Our target is a DUF7907 domain-containing protein from the fungal order Helotiales, or possibly one domain of it. The site is mostly loops, with exposed aromatic rings and prolines among charged side chains.

Here is the target: MFFTLATAIAILGATSQAAPTSSPIFPPRSSAADFRLVANVTANDLTPSINDYVLTSYHTGAGQAFAVLVPNTSATSGRTFYTNGTAEDIRYRRSNILTDGGSPPFPFGVVINGDESVSINAGTGTAGVNLALFPDPISKLSAVGKAGFYACEKTLPAGPAVQIFTKAFEETTPVGCADVSLLAQCAESTGVEHPFAAVSGCYADVAGIDWSIYSA

And here is our starting point, a helical minibinder of 90 residues: SRIEELIKEFKEYMKLIAKAEAEDPEDYFDYLEEQGISPKDYLQLIKDLRKEFKGMSPEEVLKEFKKYLSPEEMEFFLASGQADYIMRRN

Co-folded model of the target and the binder:
Amino acid sequence: MFFTLATAIAILGATSQAAPTSSPIFPPRSSAADFRLVANVTANDLTPSINDYVLTSYHTGAGQAFAVLVPNTSATSGRTFYTNGTAEDIRYRRSNILTDGGSPPFPFGVVINGDESVSINAGTGTAGVNLALFPDPISKLSAVGKAGFYACEKTLPAGPAVQIFTKAFEETTPVGCADVSLLAQCAESTGVEHPFAAVSGCYADVAGIDWSIYSA
Amino acid sequence: SRIEELIKEFKEYMKLIAKAEAEDPEDYFDYLEEQGISPKDYLQLIKDLRKEFKGMSPEEVLKEFKKYLSPEEMEFFLASGQADYIMRRN
């Protein structure tokens, strides 16, 4: 199941779609081996807005980085991620979200820290950090046992940043932080072979989604 | 009870979803619709379960499911993201 089939699906036919008699439930998805993670603010946006920002690394040490949001100014903004795992790993949410670093490429994994901060560290990351699975119709970053993600402005050693955190189901987002969904936007293949990479559901243009017409 | 009725209906959907996962479809909602499952009706069932579980802790929610789900069904429920999805906004 490879990226080329998903590209064909993303190109809708020239025939006019019959006008739907009911509201669509969720935005149409394509698929790709590689994706970027684009923020959709769901509550308490920051000033200036961080909506449509993209996830990247904020280096903190050897093989260590915080996950942060930066402006999404081009197709190459942010980092490119892939899902790592066998079909069984993915089915049972034991898979990882990885990104390549260095030359030759070395995997960096998305890590959920004990203080609820999110890192992108050398290695395979936290098992159970993956794109949301059915029945969630939205292809977004999720973590087993976590209610979602939020973003806070932080003064960090290498300068100010918009840092990503997660929260437990009973927790509320801190005052002054934005609730965000980190949506998978289809990216061009990096050309790097990954033995356990999976094809992931993703959106062609996250910033272009008009959420007001969907019921999900 | 209402919770029992909803969980028993949910179990029937879990059987169909487990079949869909074994077939590895390109789009799960399209596949389920082809099998006669309305995506809207399924998502409404999830919303109805959330409403009944409002105010319950995650542990209490899981105890309710354990009454009606086998250990294998419970593992799938937890691992598939369905448990997390239901428990959001309790």

All the structures and outcomes I describe are computed rather than measured, so real binding may differ.

At the outset, binder helices 1 to 3 gather around target F134, helix 5 meets target Y92, and helix 6 runs past target P135, D136 and F169. Each step makes one or two swaps in the parent sequence, meaning the best binder so far.

We begin with Q82W/R89E, and owing to these swaps, the modelled complex strengthens greatly. In helix 6, glutamine reached only target P135, whereas tryptophan covers F134 too. Position 89 makes no lasting contact either way. Burying more nonpolar surface is a plausible explanation, though I can't separate the swaps. Both enter the parent sequence.

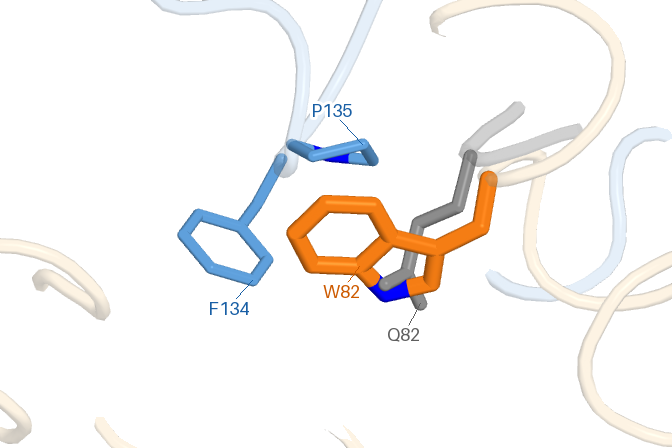
Binder swap Q82W is shown beside target F134 and P135, with the old side chain gray, the new one orange and target residues blue. Here and below, any dashes link polar atoms that lie close in one sampled model; the text goes by what most predictions agree on, which may be fewer bonds.

Under Y28I/S80G, predicted binding is severely impaired. Isoleucine in helix 2 still meets target F134, while the backbone hydrogen bond from position 80, in helix 5, moves from target R91 to R93. That arginine loses its links to binder L78 and D84. Glycine may loosen the helix, or the missing ring may matter.

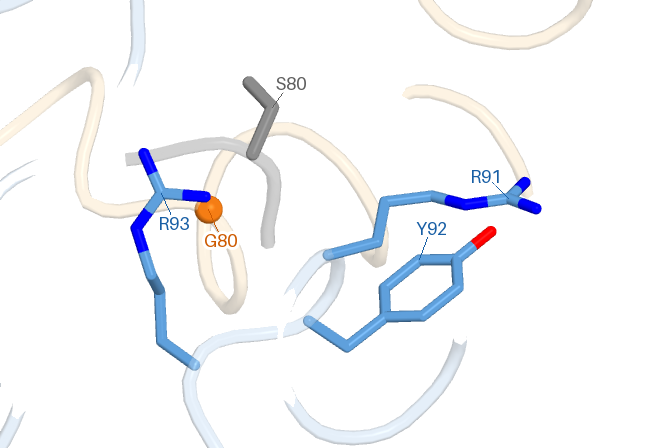
Here is S80G near target R91, Y92 and R93.

The way I see it, P58F/L78F is a large loss for predicted binding. In helix 4, F58 still rests against target F169 and adds a backbone hydrogen bond to target E170. In helix 5, F78 gives up leucine's backbone bond to target R93. Either bulky ring could be responsible.

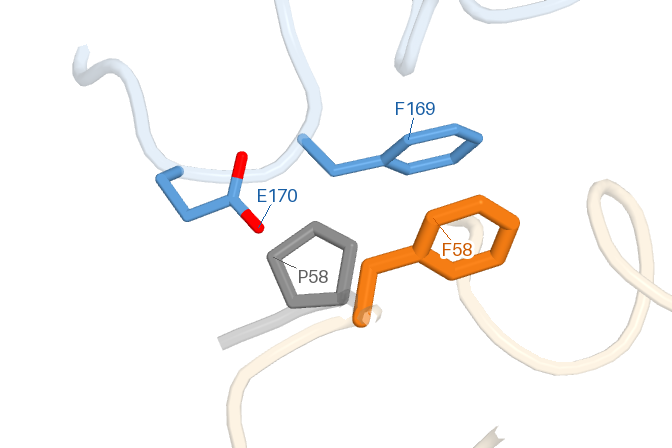
This is P58F beside target F169 and E170.

Introducing Y28F/A79T sharply lowers the binder's expected affinity. Threonine in helix 5 settles against target Y92, which alanine only grazed, and F28 stays on target F134. But the binder shifts: its F29 and L32 leave that ring, and its E21 loses a salt bridge to target R91. One closer contact seems poor compensation.

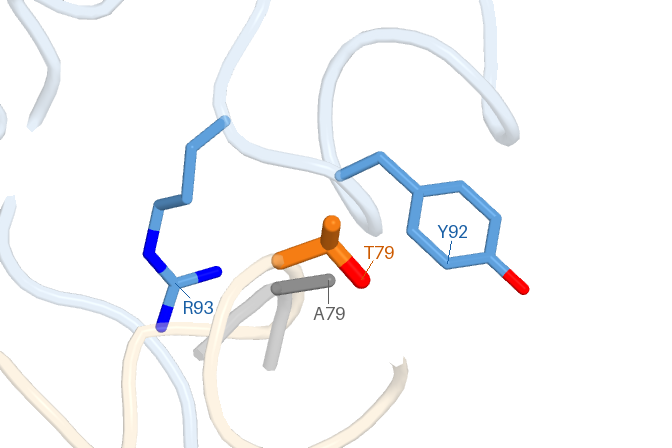
A79T appears with target Y92 and R93.

Owing to S80K alone, the modelled complex strengthens. Serine offered a backbone hydrogen bond to target R91; lysine instead lies against target Y92, where a long, positively tipped side chain plausibly suits the aromatic ring. Elsewhere, binder D24 gains a salt bridge to target R91, and binder L43 reaches target P137. We carry K80 forward.

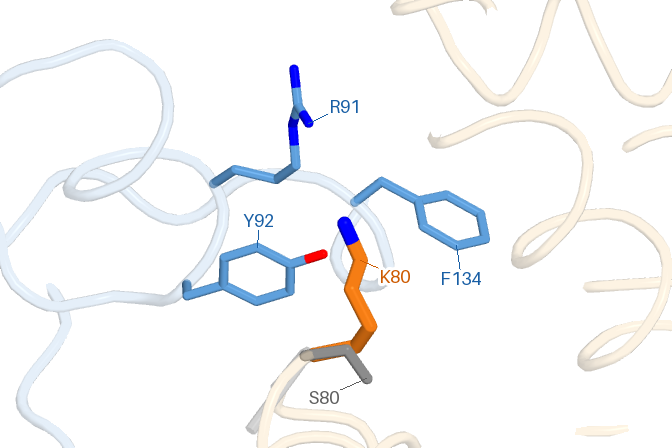
We see S80K with target R91, Y92 and F134.

Under Y28V/Y85F, predicted binding is essentially preserved. Valine keeps the contact with target F134, and phenylalanine in helix 6 covers target P135, D136 and P137 just as tyrosine did. Neither hydroxyl appears essential in this setting, although opposing effects could cancel. The parent sequence stays as it is.

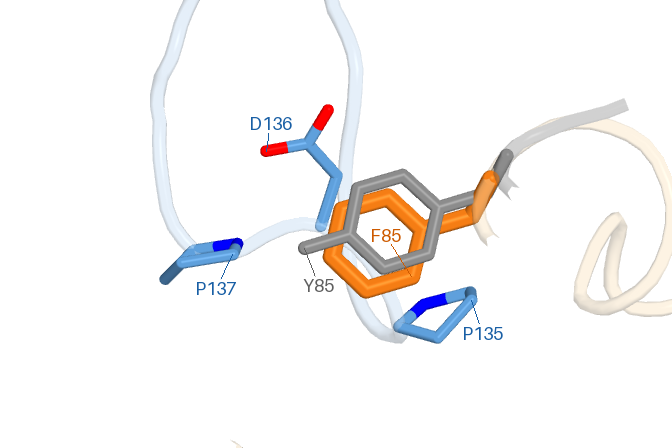
Y85F is drawn against target P135, D136 and P137.

As I read it, I37Y/Y85F is a gain for predicted binding. Position 37, in a binder loop, has no persistent target contact before or after, and F85 keeps tyrosine's partners, target P135 through P137. Binder A79 even slips off target Y92. The contacts don't explain this gain, but both swaps join the parent sequence.

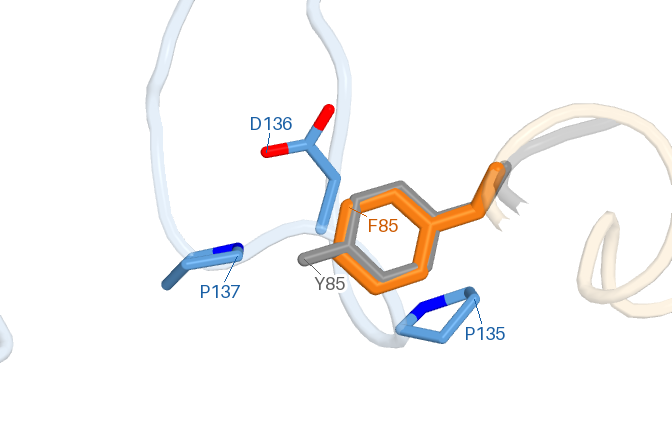
This view shows Y85F along target P135, D136 and P137.

Introducing Y28V/P58A greatly lowers the computed affinity. In this parent sequence, binder Y28 hydrogen-bonds to target R91 as well as touching target F134, and valine keeps only the latter contact. Alanine trades proline's light touch on target F169 and E170 for a backbone bond to E170. I suspect both the lost hydroxyl and the lost rigidity of proline.

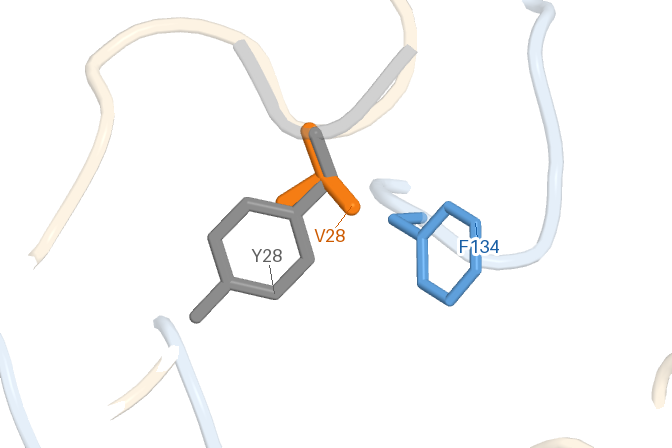
Y28V is shown at target F134, with the old binder laid onto the new pose.

Owing to F29N, the modelled complex weakens drastically, and the binder can no longer be placed reliably. From helix 2, phenylalanine spanned target F26, F134, D136 and P137. Small, polar asparagine presumably cannot fill that largely greasy patch. With just one swap, we can assign the loss to this position.

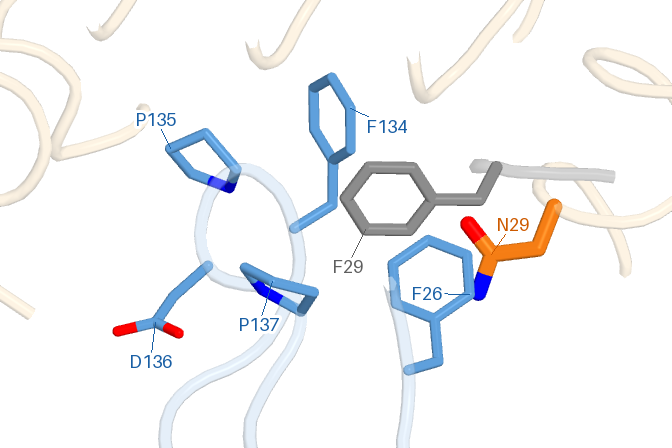
F29N is laid onto the earlier pose, among target F26 and F134 through P137.

Under D41E/P58A, expected binding is badly impaired. Position 41, in helix 3, holds no stable contact with either acid. A58 again bonds to target E170, but binder L78 releases target R93, and binder R88 exchanges bonds to the backbone of target A143 and K146 for a salt bridge with target D136. Removing proline may have effects well beyond its neighbours.

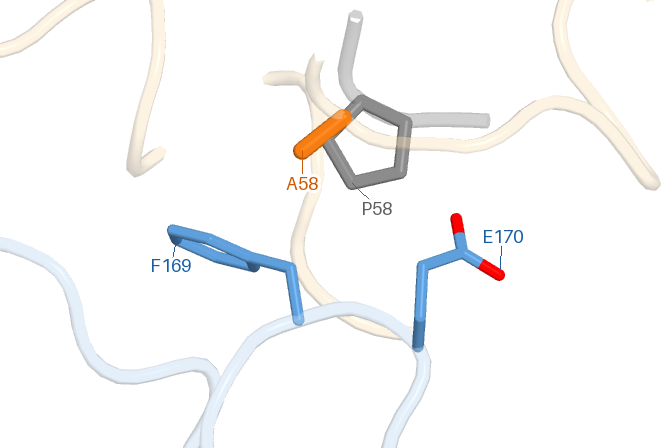
Here P58A sits beside target F169 and E170.

To my eye, I17K/G81V is a major loss for predicted binding. No dependable pose emerges, so I can only reason from the old contacts. Isoleucine in helix 1 leaned on target F134, and the loop glycine skimmed target R93 and P135. Lysine may bring charge into a nonpolar contact, or valine may crowd the turn.

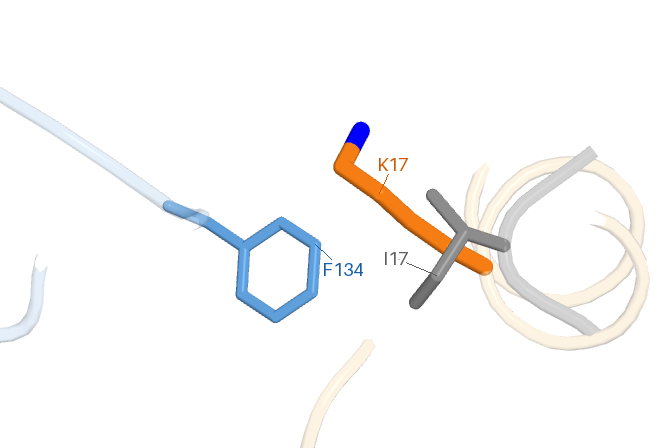
I17K is placed on the earlier pose, next to target F134.

Introducing F85L/E89K into helix 6 lowers the expected affinity. Leucine holds target P135 and D136 but misses P137, suggesting that a ring covers this stretch better. Position 89 remains marginal, brushing target F169 through E171 instead of A216. Binder R88 again abandons the target backbone for D136, and also leaves target F169.

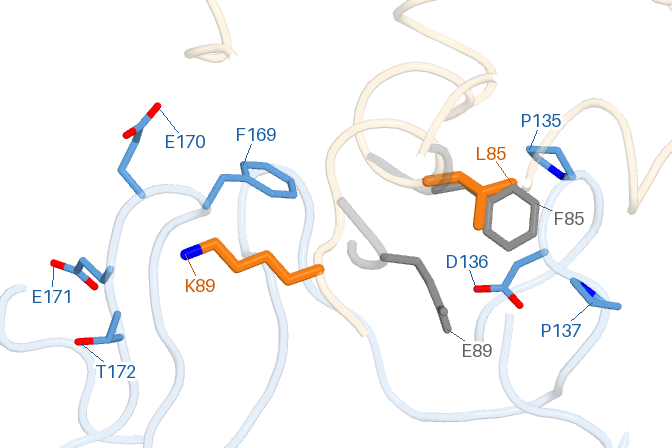
F85L/E89K appears with target P135 through P137 and F169 through T172.

Owing to Y28V by itself, the modelled complex weakens. Contact with target F134 survives, but the hydrogen bond to target R91 goes. That bond was absent from the earlier parent sequence that tolerated Y28V/Y85F, which may explain the difference. The loss is also milder than with Y28V/P58A, suggesting that P58A carries its own cost.

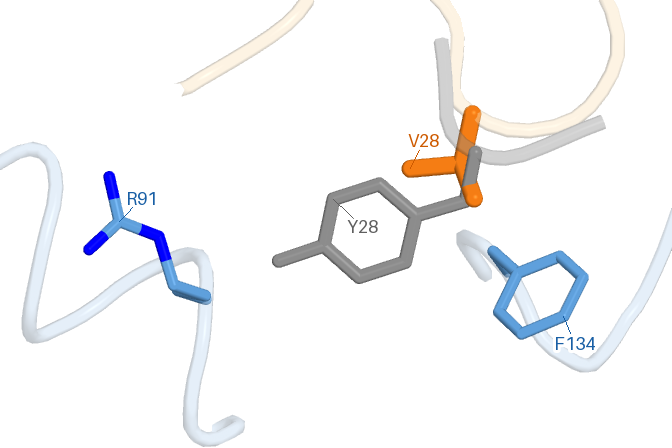
Y28V is shown with target R91 and F134.

Under M87L, computed binding is heavily impaired. Both side chains reach target F169 from helix 6, yet the binder moves, and its R88 once more drops the backbone of target A143 and K146 for target D136. I infer that flexible methionine fits here in a way that branched leucine cannot, however conservative the swap looks.

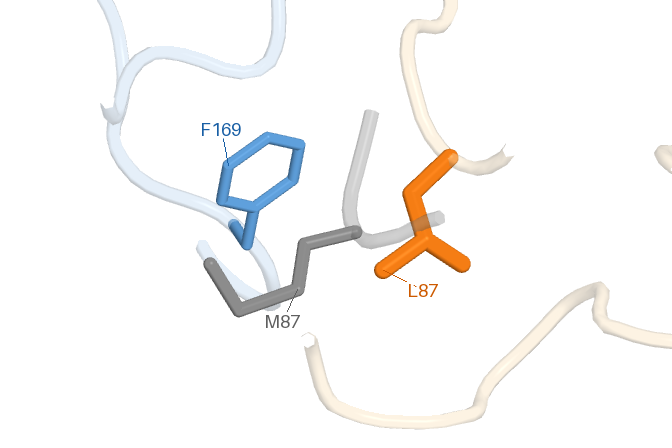
This is M87L next to target F169.

The way I see it, I17Y/Y28M is a loss for predicted binding. Both new side chains still touch target F134, but methionine lacks tyrosine's hydrogen bond to target R91, and binder E21 loses its own to target Y92. Nonpolar contact alone seems insufficient, though the share due to I17Y is unknown.

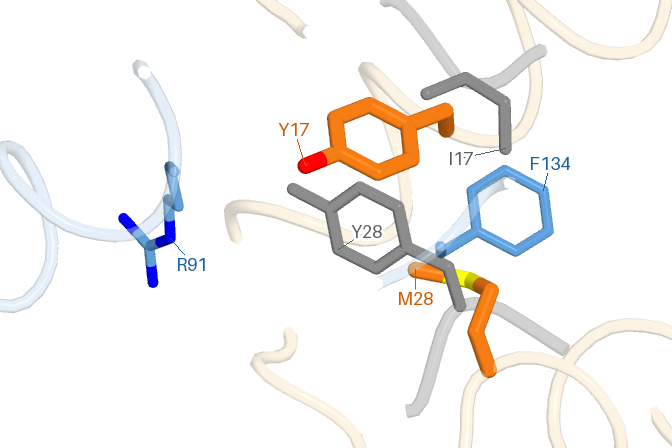
I17Y/Y28M is drawn beside target R91 and F134.

Introducing D24G/Y42F keeps the expected affinity about level. Glycine removes the binder loop's salt bridge to target R91, while phenylalanine in helix 3 retains target F134 and adds P135. Binder F29 and L32 also gain contacts on that target loop. Extra packing may offset the lost charge pair. We keep the parent sequence.

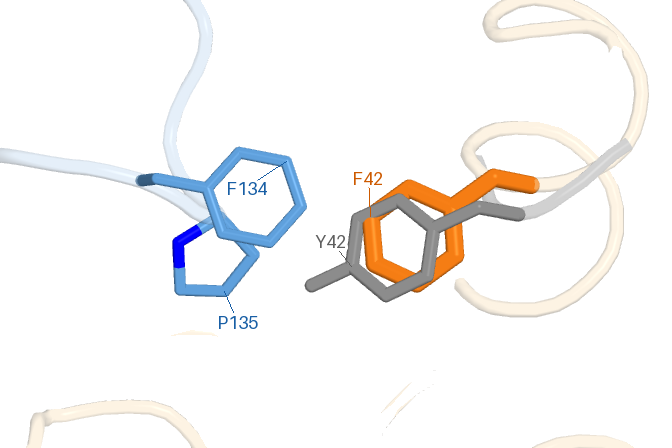
Here is Y42F with target F134 and P135.

Owing to K80D/G81S, the modelled complex weakens greatly. Aspartate loses lysine's contact with target Y92, and serine only grazes target R93. The binder shifts, breaking polar links from its D24, E21 and L78 to target R91, Y92 and R93, respectively. Nearby arginines might seem to invite an acid, but reach may matter more, or the turn may need glycine.

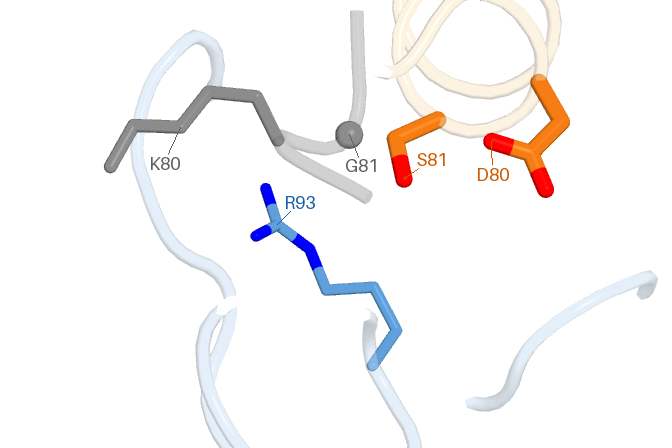
K80D/G81S is shown near target R93, with the old binder laid onto the new pose.

Under Y42R/F76Y, predicted binding is severely impaired, leaving no trustworthy pose. Binder Y42 had rested on target F134, while binder F76, in helix 5, scarcely reached target Y92. Since phenylalanine was tolerated at 42 alongside D24G, I suspect the new charge in a nonpolar cluster, though the added hydroxyl at 76 could also disturb the binder.

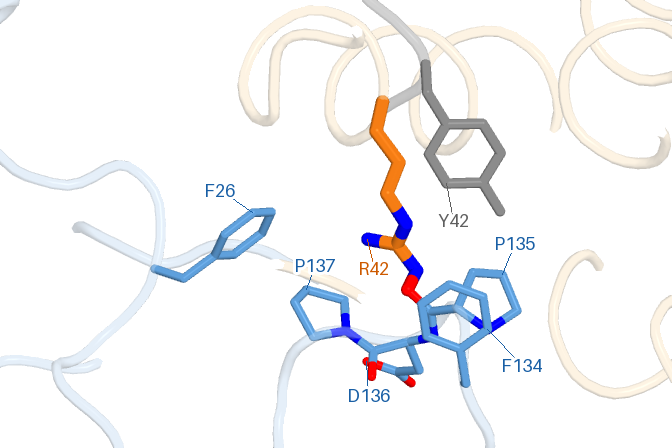
Y42R is laid onto the earlier pose, near target F26 and F134 through P137.

The best design therefore carries I37Y/S80K/Q82W/Y85F/R89E. Its interface is confidently modelled, and it is predicted to bind far better than our starting point.

Here is its sequence: SRIEELIKEFKEYMKLIAKAEAEDPEDYFDYLEEQGYSPKDYLQLIKDLRKEFKGMSPEEVLKEFKKYLSPEEMEFFLAKGWADFIMREN

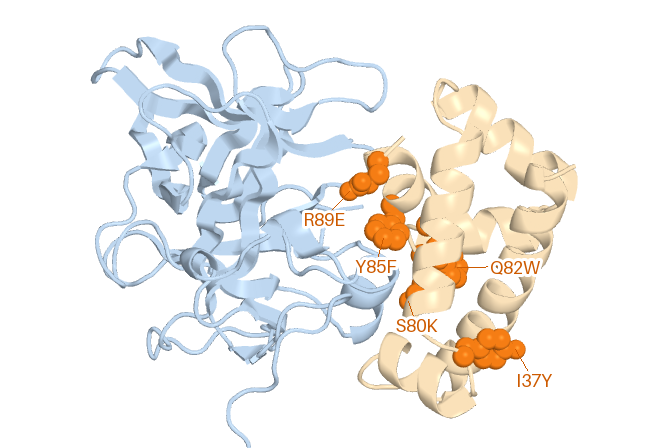
The whole final complex has the target in pale blue and the binder in pale orange, with side chains that differ from the start as orange spheres.

So what does this target want? The predictions favor a nonpolar, largely aromatic cover over its loop from F134 to P137. On the binder, that means F29 most clearly, together with I17, W82, and rings at 42 and 85. They favor tyrosine at binder position 28, which touches target F134 while bonding to target R91, and lysine at 80 to reach target Y92. Near target F169, they favor binder M87 and P58, with binder R88 bonded to the target backbone.

They argue against polar or charged replacements in the nonpolar cluster, leucine at 87, and short side chains at 80 or substitutes for glycine at 81, though much of that evidence comes from paired swaps. And they favor judging each new contact by what the rest of the interface gives up for it.